# Fitting a minibinder to a Bet v I-family protein

How can a small helical protein grip a surface that mixes very small side chains with long, charged ones? The site considered here, on a Bet v I/Major latex protein domain-containing protein from Selaginella moellendorffii, spans a helix, a neighbouring strand and nearby loops. A binder must cover its nonpolar patches without leaving buried polar groups unpartnered.

Target: MGAPSPISREIQVALPPSKLWEALKDPQMLVKASNQAVVSIENVDGDAATVGNTRMVKFNTDLVPYPFIKEELTMIDESTHTIGVSVIEGGLVGTQVSSLKWKLTLKPEGEGSLLLWSLDYEPKVPGTEEVDKFADGFVASIKQVEAYVLSL

Starting binder, 75 residues: MSYYELLIIQYKLEQKYSRKELAELFKEARPDVFEKAEKLAKRKGKSPEFYYAALFAGDPEEMEEVLEKVLKKLQ

All structures and binding outcomes here are computed predictions, not measurements. Each variant is made from the best design so far and compared with it. Changes are always in the binder, and target residues are marked as such.

## Variant 1

What do Ile8Arg and Tyr51Phe do to the starting design?

Result: Predicted binding is weaker. Ile8, in the first helix, packs against target Asp136, Val139 and Ala140, whereas arginine only grazes Asp136. Position 51 makes no steady contact either way, so lost nonpolar packing is the likelier cause.

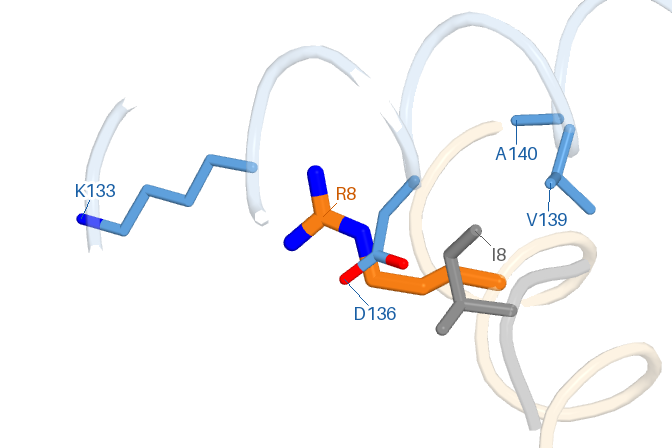
Ile8Arg near target Asp136, Val139 and Ala140, with the old side chain gray, the new one orange and target residues blue. Dashes in these pictures mark polar contacts in a single prediction; the text counts only contacts that most of the models share.

## Variant 2

How does the binder respond to Ile8Phe with Gln15Asn?

Result: The pair is predicted to be strongly deleterious, and the model cannot place the binder reliably. Phenylalanine may be too bulky for the isoleucine's patch, or the shorter asparagine may miss Gln15's hydrogen bond to the backbone of target Glu10.

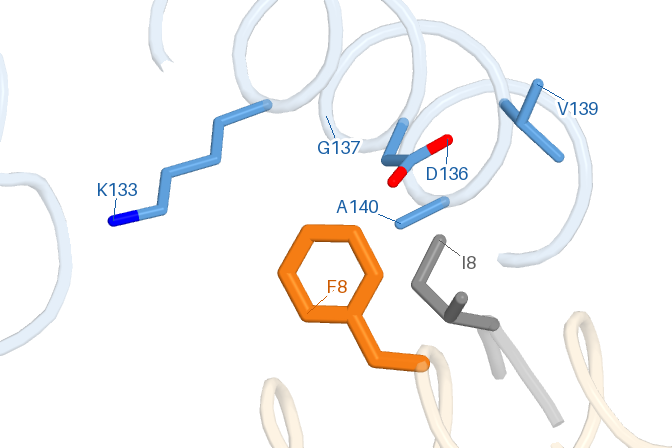
Ile8Phe near target Asp136, Val139 and Ala140.

## Variant 3

What follows from Tyr11Thr, Phe50Thr and Tyr51Val?

Result: Predicted binding is much weaker, with no dependable complex. Tyr11 lies against target Arg9, Ile11 and Val139, and Phe50, in the fourth helix, against target Ala14 and Glu111. Small branched side chains probably cannot cover the same area.

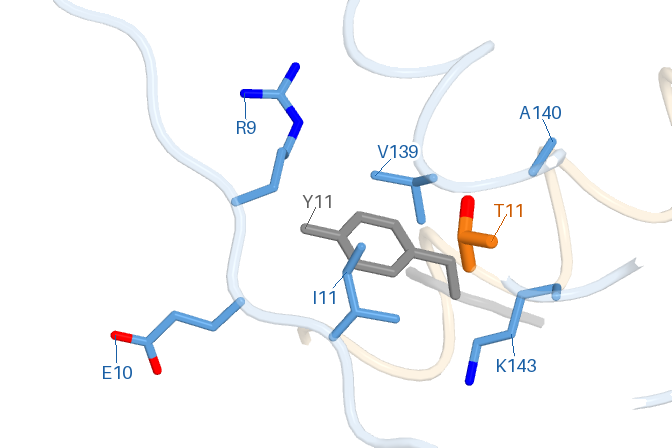
Tyr11Thr near target Arg9, Ile11 and Val139.

## Variant 4

What is the effect of Glu14Met and Arg19Pro?

Result: Together they are predicted to be highly deleterious, leaving the binding geometry uncertain. Methionine cannot reproduce Glu14's salt bridge to target Lys143. Proline removes the second-helix arginine that hydrogen-bonds to target Gln12. Either loss could contribute.

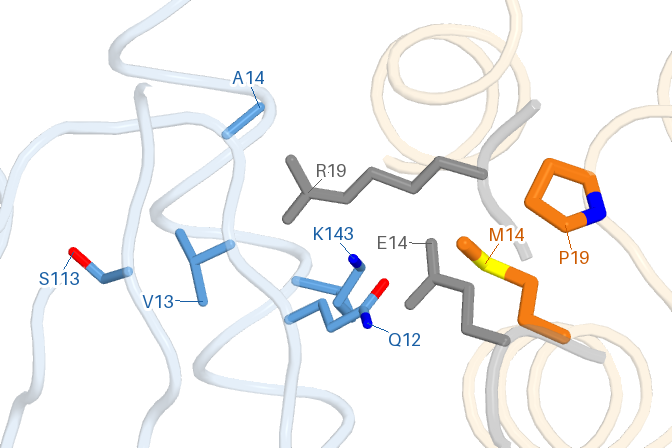
Glu14Met and Arg19Pro near target Gln12 and Lys143.

## Variant 5

How do Tyr11Phe, Glu14Asp and Lys44Gly fare?

Result: Predicted binding is far weaker, and no trustworthy arrangement emerges. Position 11 loses its hydroxyl, and the acid that pairs with target Lys143 is shortened. Lys44 only brushes target Leu152, but glycine could loosen the third helix. The effects cannot be separated.

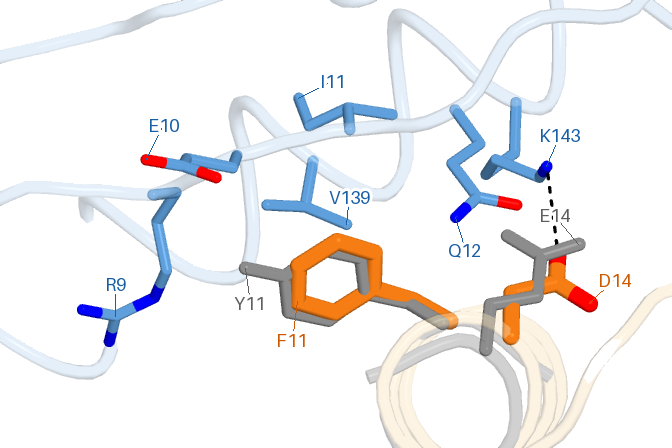
Tyr11Phe and Glu14Asp near target Arg9, Ile11, Gln12 and Lys143.

## Variant 6

What happens with Tyr4Asp, Glu14Tyr and Phe50Met?

Result: The set is predicted to be strongly deleterious, and the binder finds no reliable position. Tyr4 packs on target Asp136, Gly137 and Ala140, so an acid there might be repelled by Asp136. Position 14 also loses its charge, and position 50 its ring.

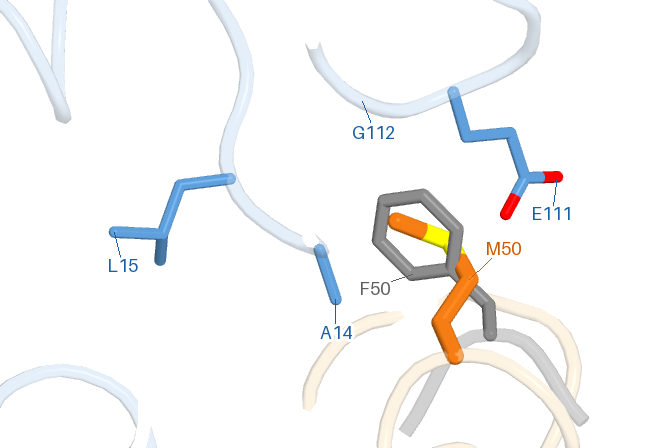
Phe50Met near target Ala14 and Glu111.

## Variant 7

What comes of Gln10Leu with Phe50Tyr?

Result: The pair is predicted to be neutral and is not kept. Leu10 has less contact with target Lys143 than glutamine does. Tyr50 preserves the packing on target Ala14 and Glu111 and adds a hydrogen bond to the Glu111 backbone. These effects may cancel, or both may be small.

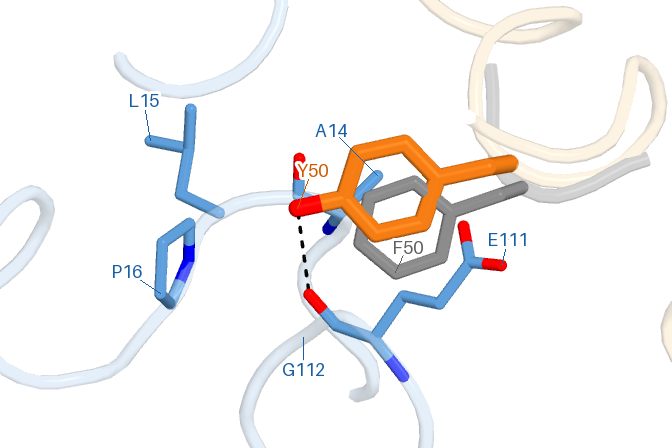
Phe50Tyr near target Ala14 and Glu111.

## Variant 8

What does Tyr4Arg do alone?

Result: Predicted binding is stronger, and this becomes the best design so far. Like tyrosine, arginine packs on target Ala140 and hydrogen-bonds to the backbone of target Gly137. It leaves target Asp136 but reaches Ala37 and adds hydrogen bonds to Ser141 and Gln144. A long side chain with several donors seems to suit this polar patch. Elsewhere, binder Arg19 gains a salt bridge to target Glu146, while binder Tyr3 and Ile8 lose some packing.

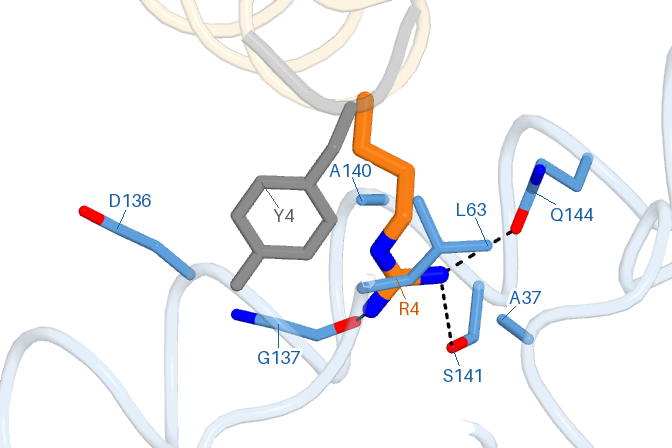
Tyr4Arg near target Gly137, Ala140, Ser141 and Gln144.

## Variant 9

With Arg4 in place, what do Lys39Glu, Arg43Lys and Leu55Pro do?

Result: They are predicted to be beneficial, and all three are carried forward. None of these positions, in the third and fourth helices, touches the target steadily before or after. Binder Arg4 gains packing on target Gln144 while other contacts disappear, so the interface offers no clear explanation.

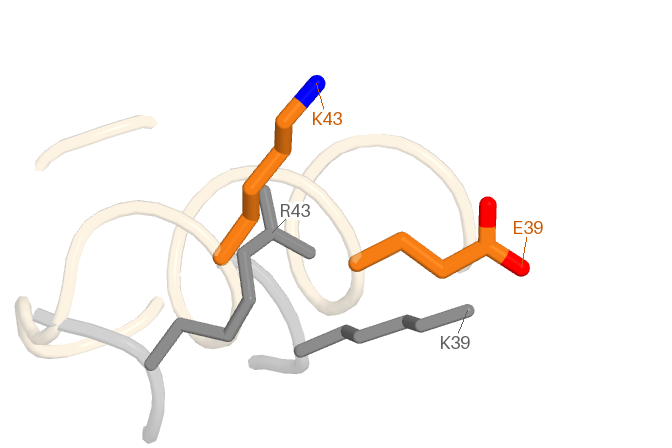
Lys39Glu and Arg43Lys, with no target residue close enough to be drawn.

## Variant 10

How do Leu7Phe and Phe50Leu affect binding?

Result: Predicted binding is stronger, and both changes are kept. Leu7 packs on target Lys143 and Gln144, and phenylalanine extends this to Ala140 and Ala147, whose small side chains plausibly leave room for a ring. Leu50 holds target Ala14 and Glu111 but loses Gly112. Binder Tyr11 gains a hydrogen bond to the backbone of target Glu10, while Arg4 gives up several contacts. Broader packing at position 7 is a reasonable explanation, though neither change is tested alone.

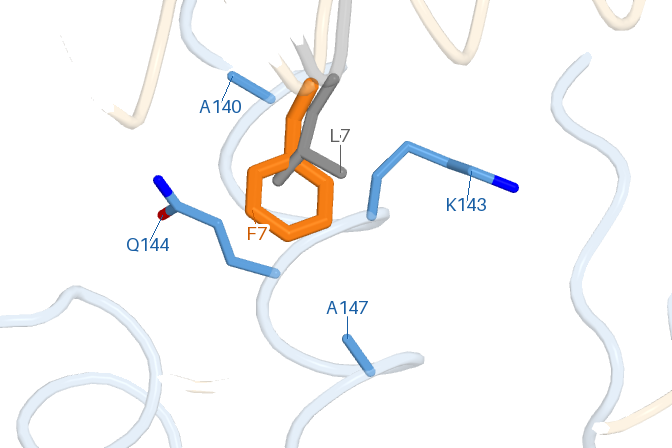
Leu7Phe near target Ala140, Lys143, Gln144 and Ala147.

## Variant 11

What is the outcome of Glu14Asp with Ala57Lys?

Result: Predicted binding is much weaker. Asp14 retains the salt bridge to target Lys143 but loses the backbone hydrogen bond to target Gln12. Lys57, in a loop, extends alanine's contact with target Ala147 to Tyr148 and Ser151, yet binder Lys46 loses its salt bridge to target Glu111. The shorter acid or the larger loop residue may shift the binder.

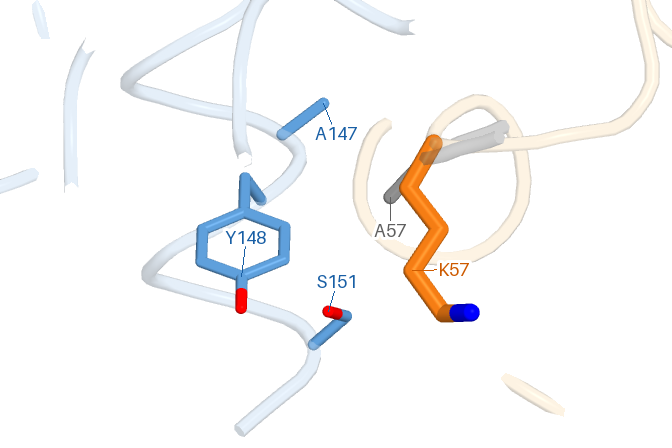
Ala57Lys near target Ala147, Tyr148 and Ser151.

## Variant 12

What does Leu40Met do?

Result: It is predicted to be neutral, so leucine stays. Both side chains pack from the third helix onto target Ser151, apparently serving equally well.

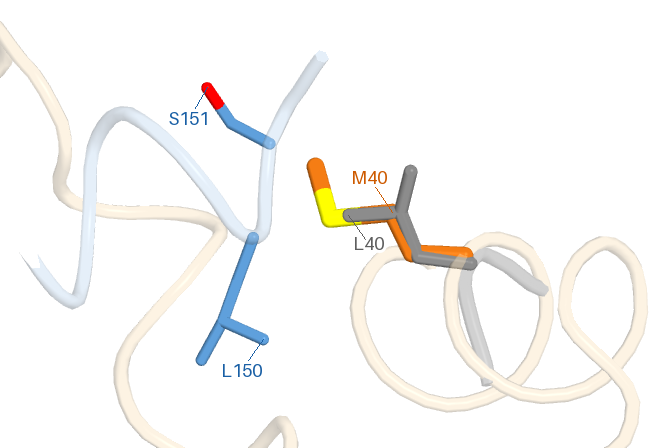
Leu40Met near target Leu150 and Ser151.

## Variant 13

What if Phe7Trp accompanies Leu40Met?

Result: Predicted binding is essentially unchanged, and neither is kept. Met40 again meets target Ser151. Tryptophan covers the same target residues as phenylalanine, while binder Arg4 loses its hydrogen bond to target Gly137. The larger ring appears to fit without adding anything.

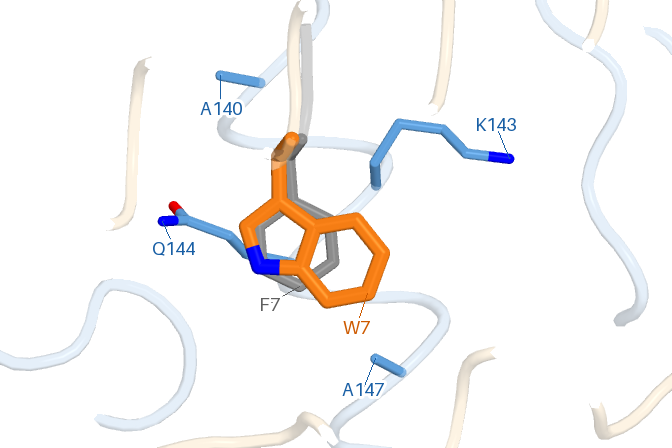
Phe7Trp near target Ala140, Lys143, Gln144 and Ala147.

## Variant 14

How do Arg4Tyr, Lys46Arg and Leu50Tyr act together?

Result: The combination is predicted to be neutral and is set aside. Tyr4 packs on target Gly137 and Ala140 without arginine's hydrogen bonds, and binder Arg19 loses its salt bridge. Arg46 keeps the salt bridge to target Glu111 and hydrogen-bonds to the backbone there and at Ala14. Tyr50 also bonds to the Glu111 backbone. Gains at this loop may offset the losses.

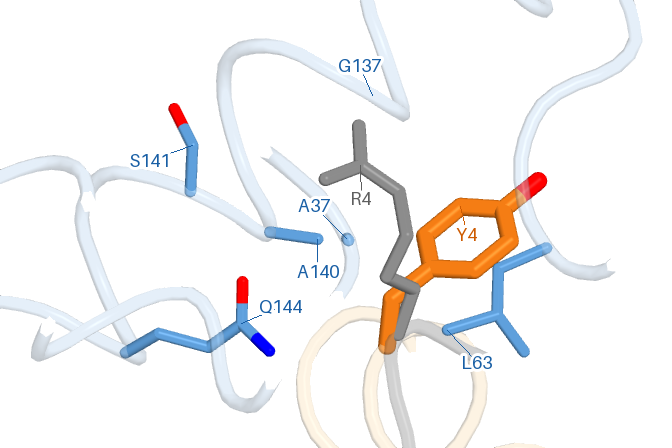
Arg4Tyr near target Gly137, Ala140 and Ser141.

## Variant 15

What does Glu14Ile do alone?

Result: It is predicted to be severely deleterious, with no reliable complex. Glu14 pairs with target Lys143 and makes a backbone hydrogen bond to target Gln12, and isolating the change shows that this position matters. Since Asp14 also appears only in much weaker variants, glutamate's reach may count along with its charge.

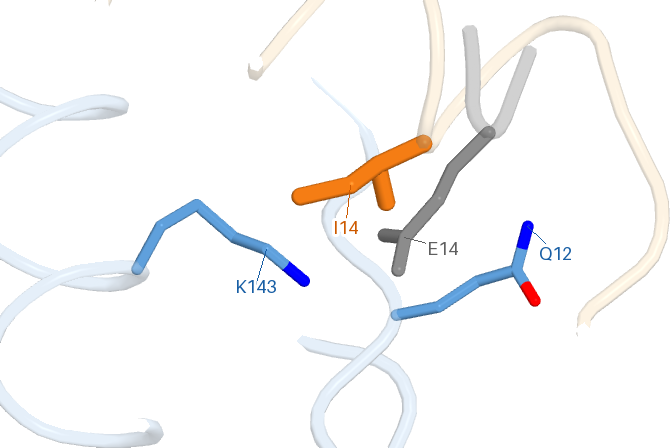
Glu14Ile, laid onto the earlier design's pose, near target Gln12 and Lys143.

## Variant 16

What follows from Lys46Leu with Pro60Val?

Result: Predicted binding is far weaker. Leucine cannot form the loop lysine's salt bridge and only skims target Ala14, Glu111 and Leu150. Valine, in the fifth helix, loses proline's faint contact with target Asn35. Binder Tyr11's hydrogen bond and Leu40's packing also vanish, suggesting a wider shift.

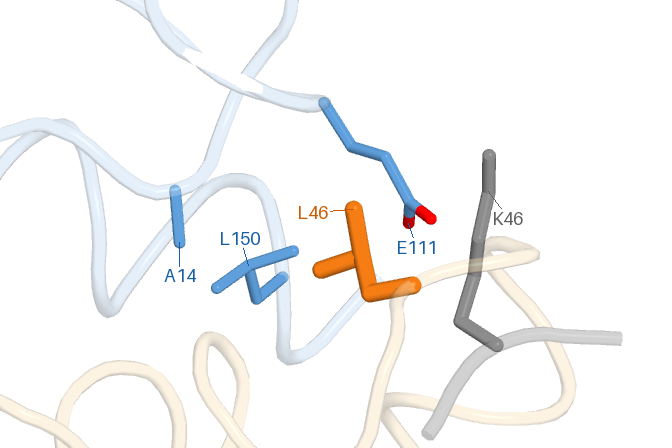
Lys46Leu near target Ala14, Glu111 and Leu150.

## Variant 17

How about Lys46Tyr with Pro60Lys?

Result: This pair is predicted to be strongly deleterious too. Tyr46 only brushes target Lys19 and Glu111, Lys60 makes no steady contact, and the same Tyr11 and Leu40 interactions disappear. The missing salt bridge is a plausible shared cause, but both variants also remove Pro60.

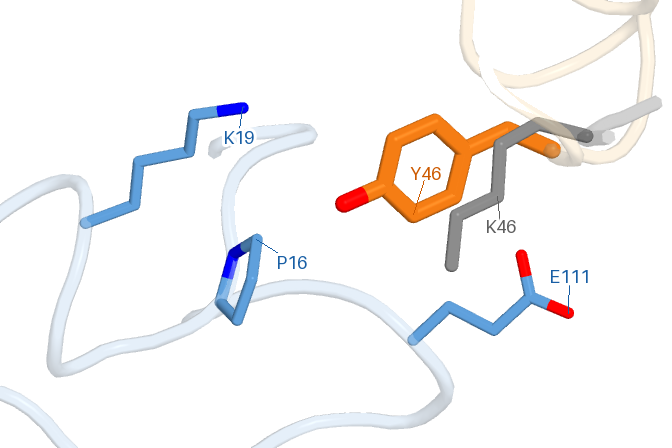
Lys46Tyr near target Lys19 and Glu111.

## Variant 18

What do Arg4Leu and Gln15Tyr do?

Result: Predicted binding is weaker. Leu4 packs on target Ala140 but cannot replace the hydrogen bonds to target Gly137 and Ser141. Tyr15 turns a slight contact with target Glu10 into a hydrogen bond to its backbone, evidently without compensating.

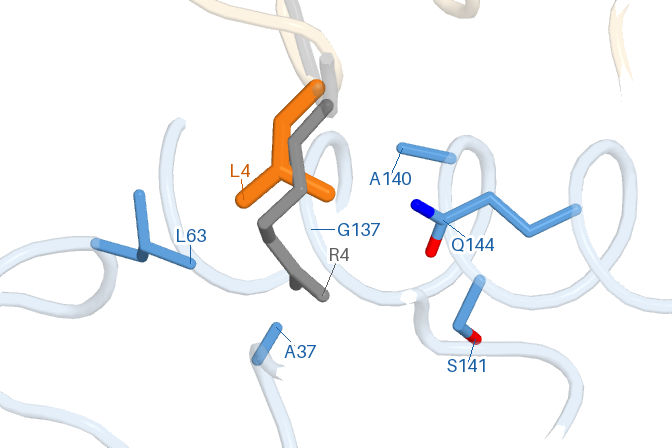
Arg4Leu near target Gly137, Ala140 and Ser141.

## Variant 19

What is the effect of Arg4Gln, Tyr11Lys and Gln15Lys?

Result: Predicted binding is much weaker, and the binder's placement is uncertain. Glutamine may fall short of arginine's partners, while Lys11 replaces a ring with a positive charge near target Arg9. Lys15 replaces a residue with little contact. No single change can be blamed.

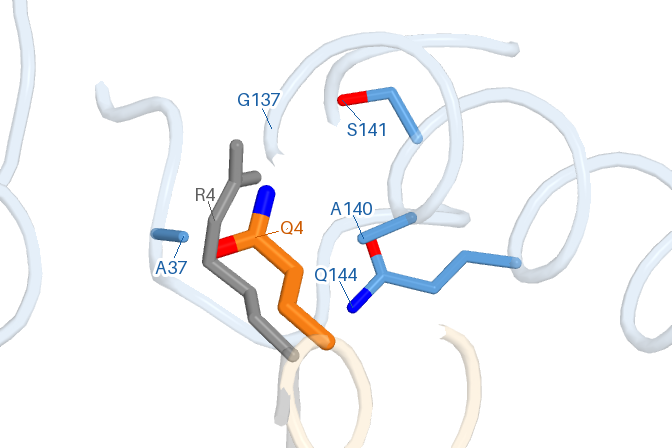
Arg4Gln, laid onto the earlier design's pose, near target Gly137 and Ser141.

## What the predictions favor

The best design overall is variant 10, which carries Tyr4Arg, Leu7Phe, Lys39Glu, Arg43Lys, Phe50Leu and Leu55Pro. Its predicted binding is far stronger than the starting design's, and its interface is modelled with confidence.

Final binder: MSYRELFIIQYKLEQKYSRKELAELFKEARPDVFEKAEELAKKKGKSPELYYAAPFAGDPEEMEEVLEKVLKKLQ

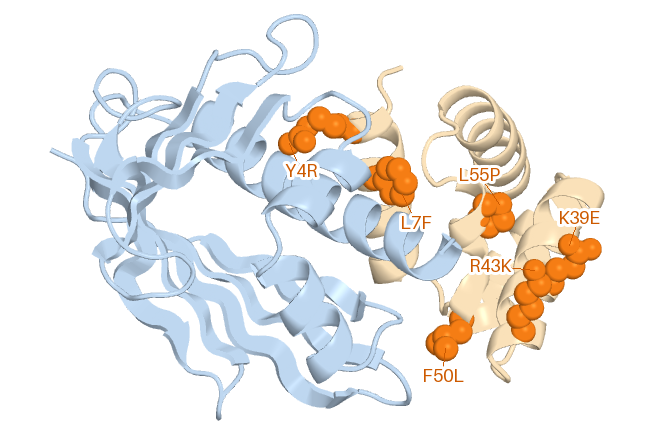
The final complex, with the target pale blue, the binder pale orange and side chains that differ from the start as orange spheres.

The binder's first helix carries much of the interface. The predictions favor arginine at position 4, donating hydrogen bonds to target Gly137 and Ser141, and an aromatic ring at 7, over target Ala140 to Ala147. They favor keeping the compact Ile8 against target Asp136 and Ala140, Tyr11 across target Arg9, Ile11 and Val139, and Glu14 paired with target Lys143.

At the target's Ala14 and Glu111 loops, they favor lysine or arginine at binder position 46 and a sizeable side chain, such as leucine, phenylalanine or tyrosine, at 50. Leucine and methionine serve equally at 40.

The clearest thing to avoid is losing Glu14. Variants with larger residues at 8, replacements for Tyr11, or an uncharged residue at 46 together with loss of Pro60 also have weaker predicted binding, although that evidence comes only from combined changes.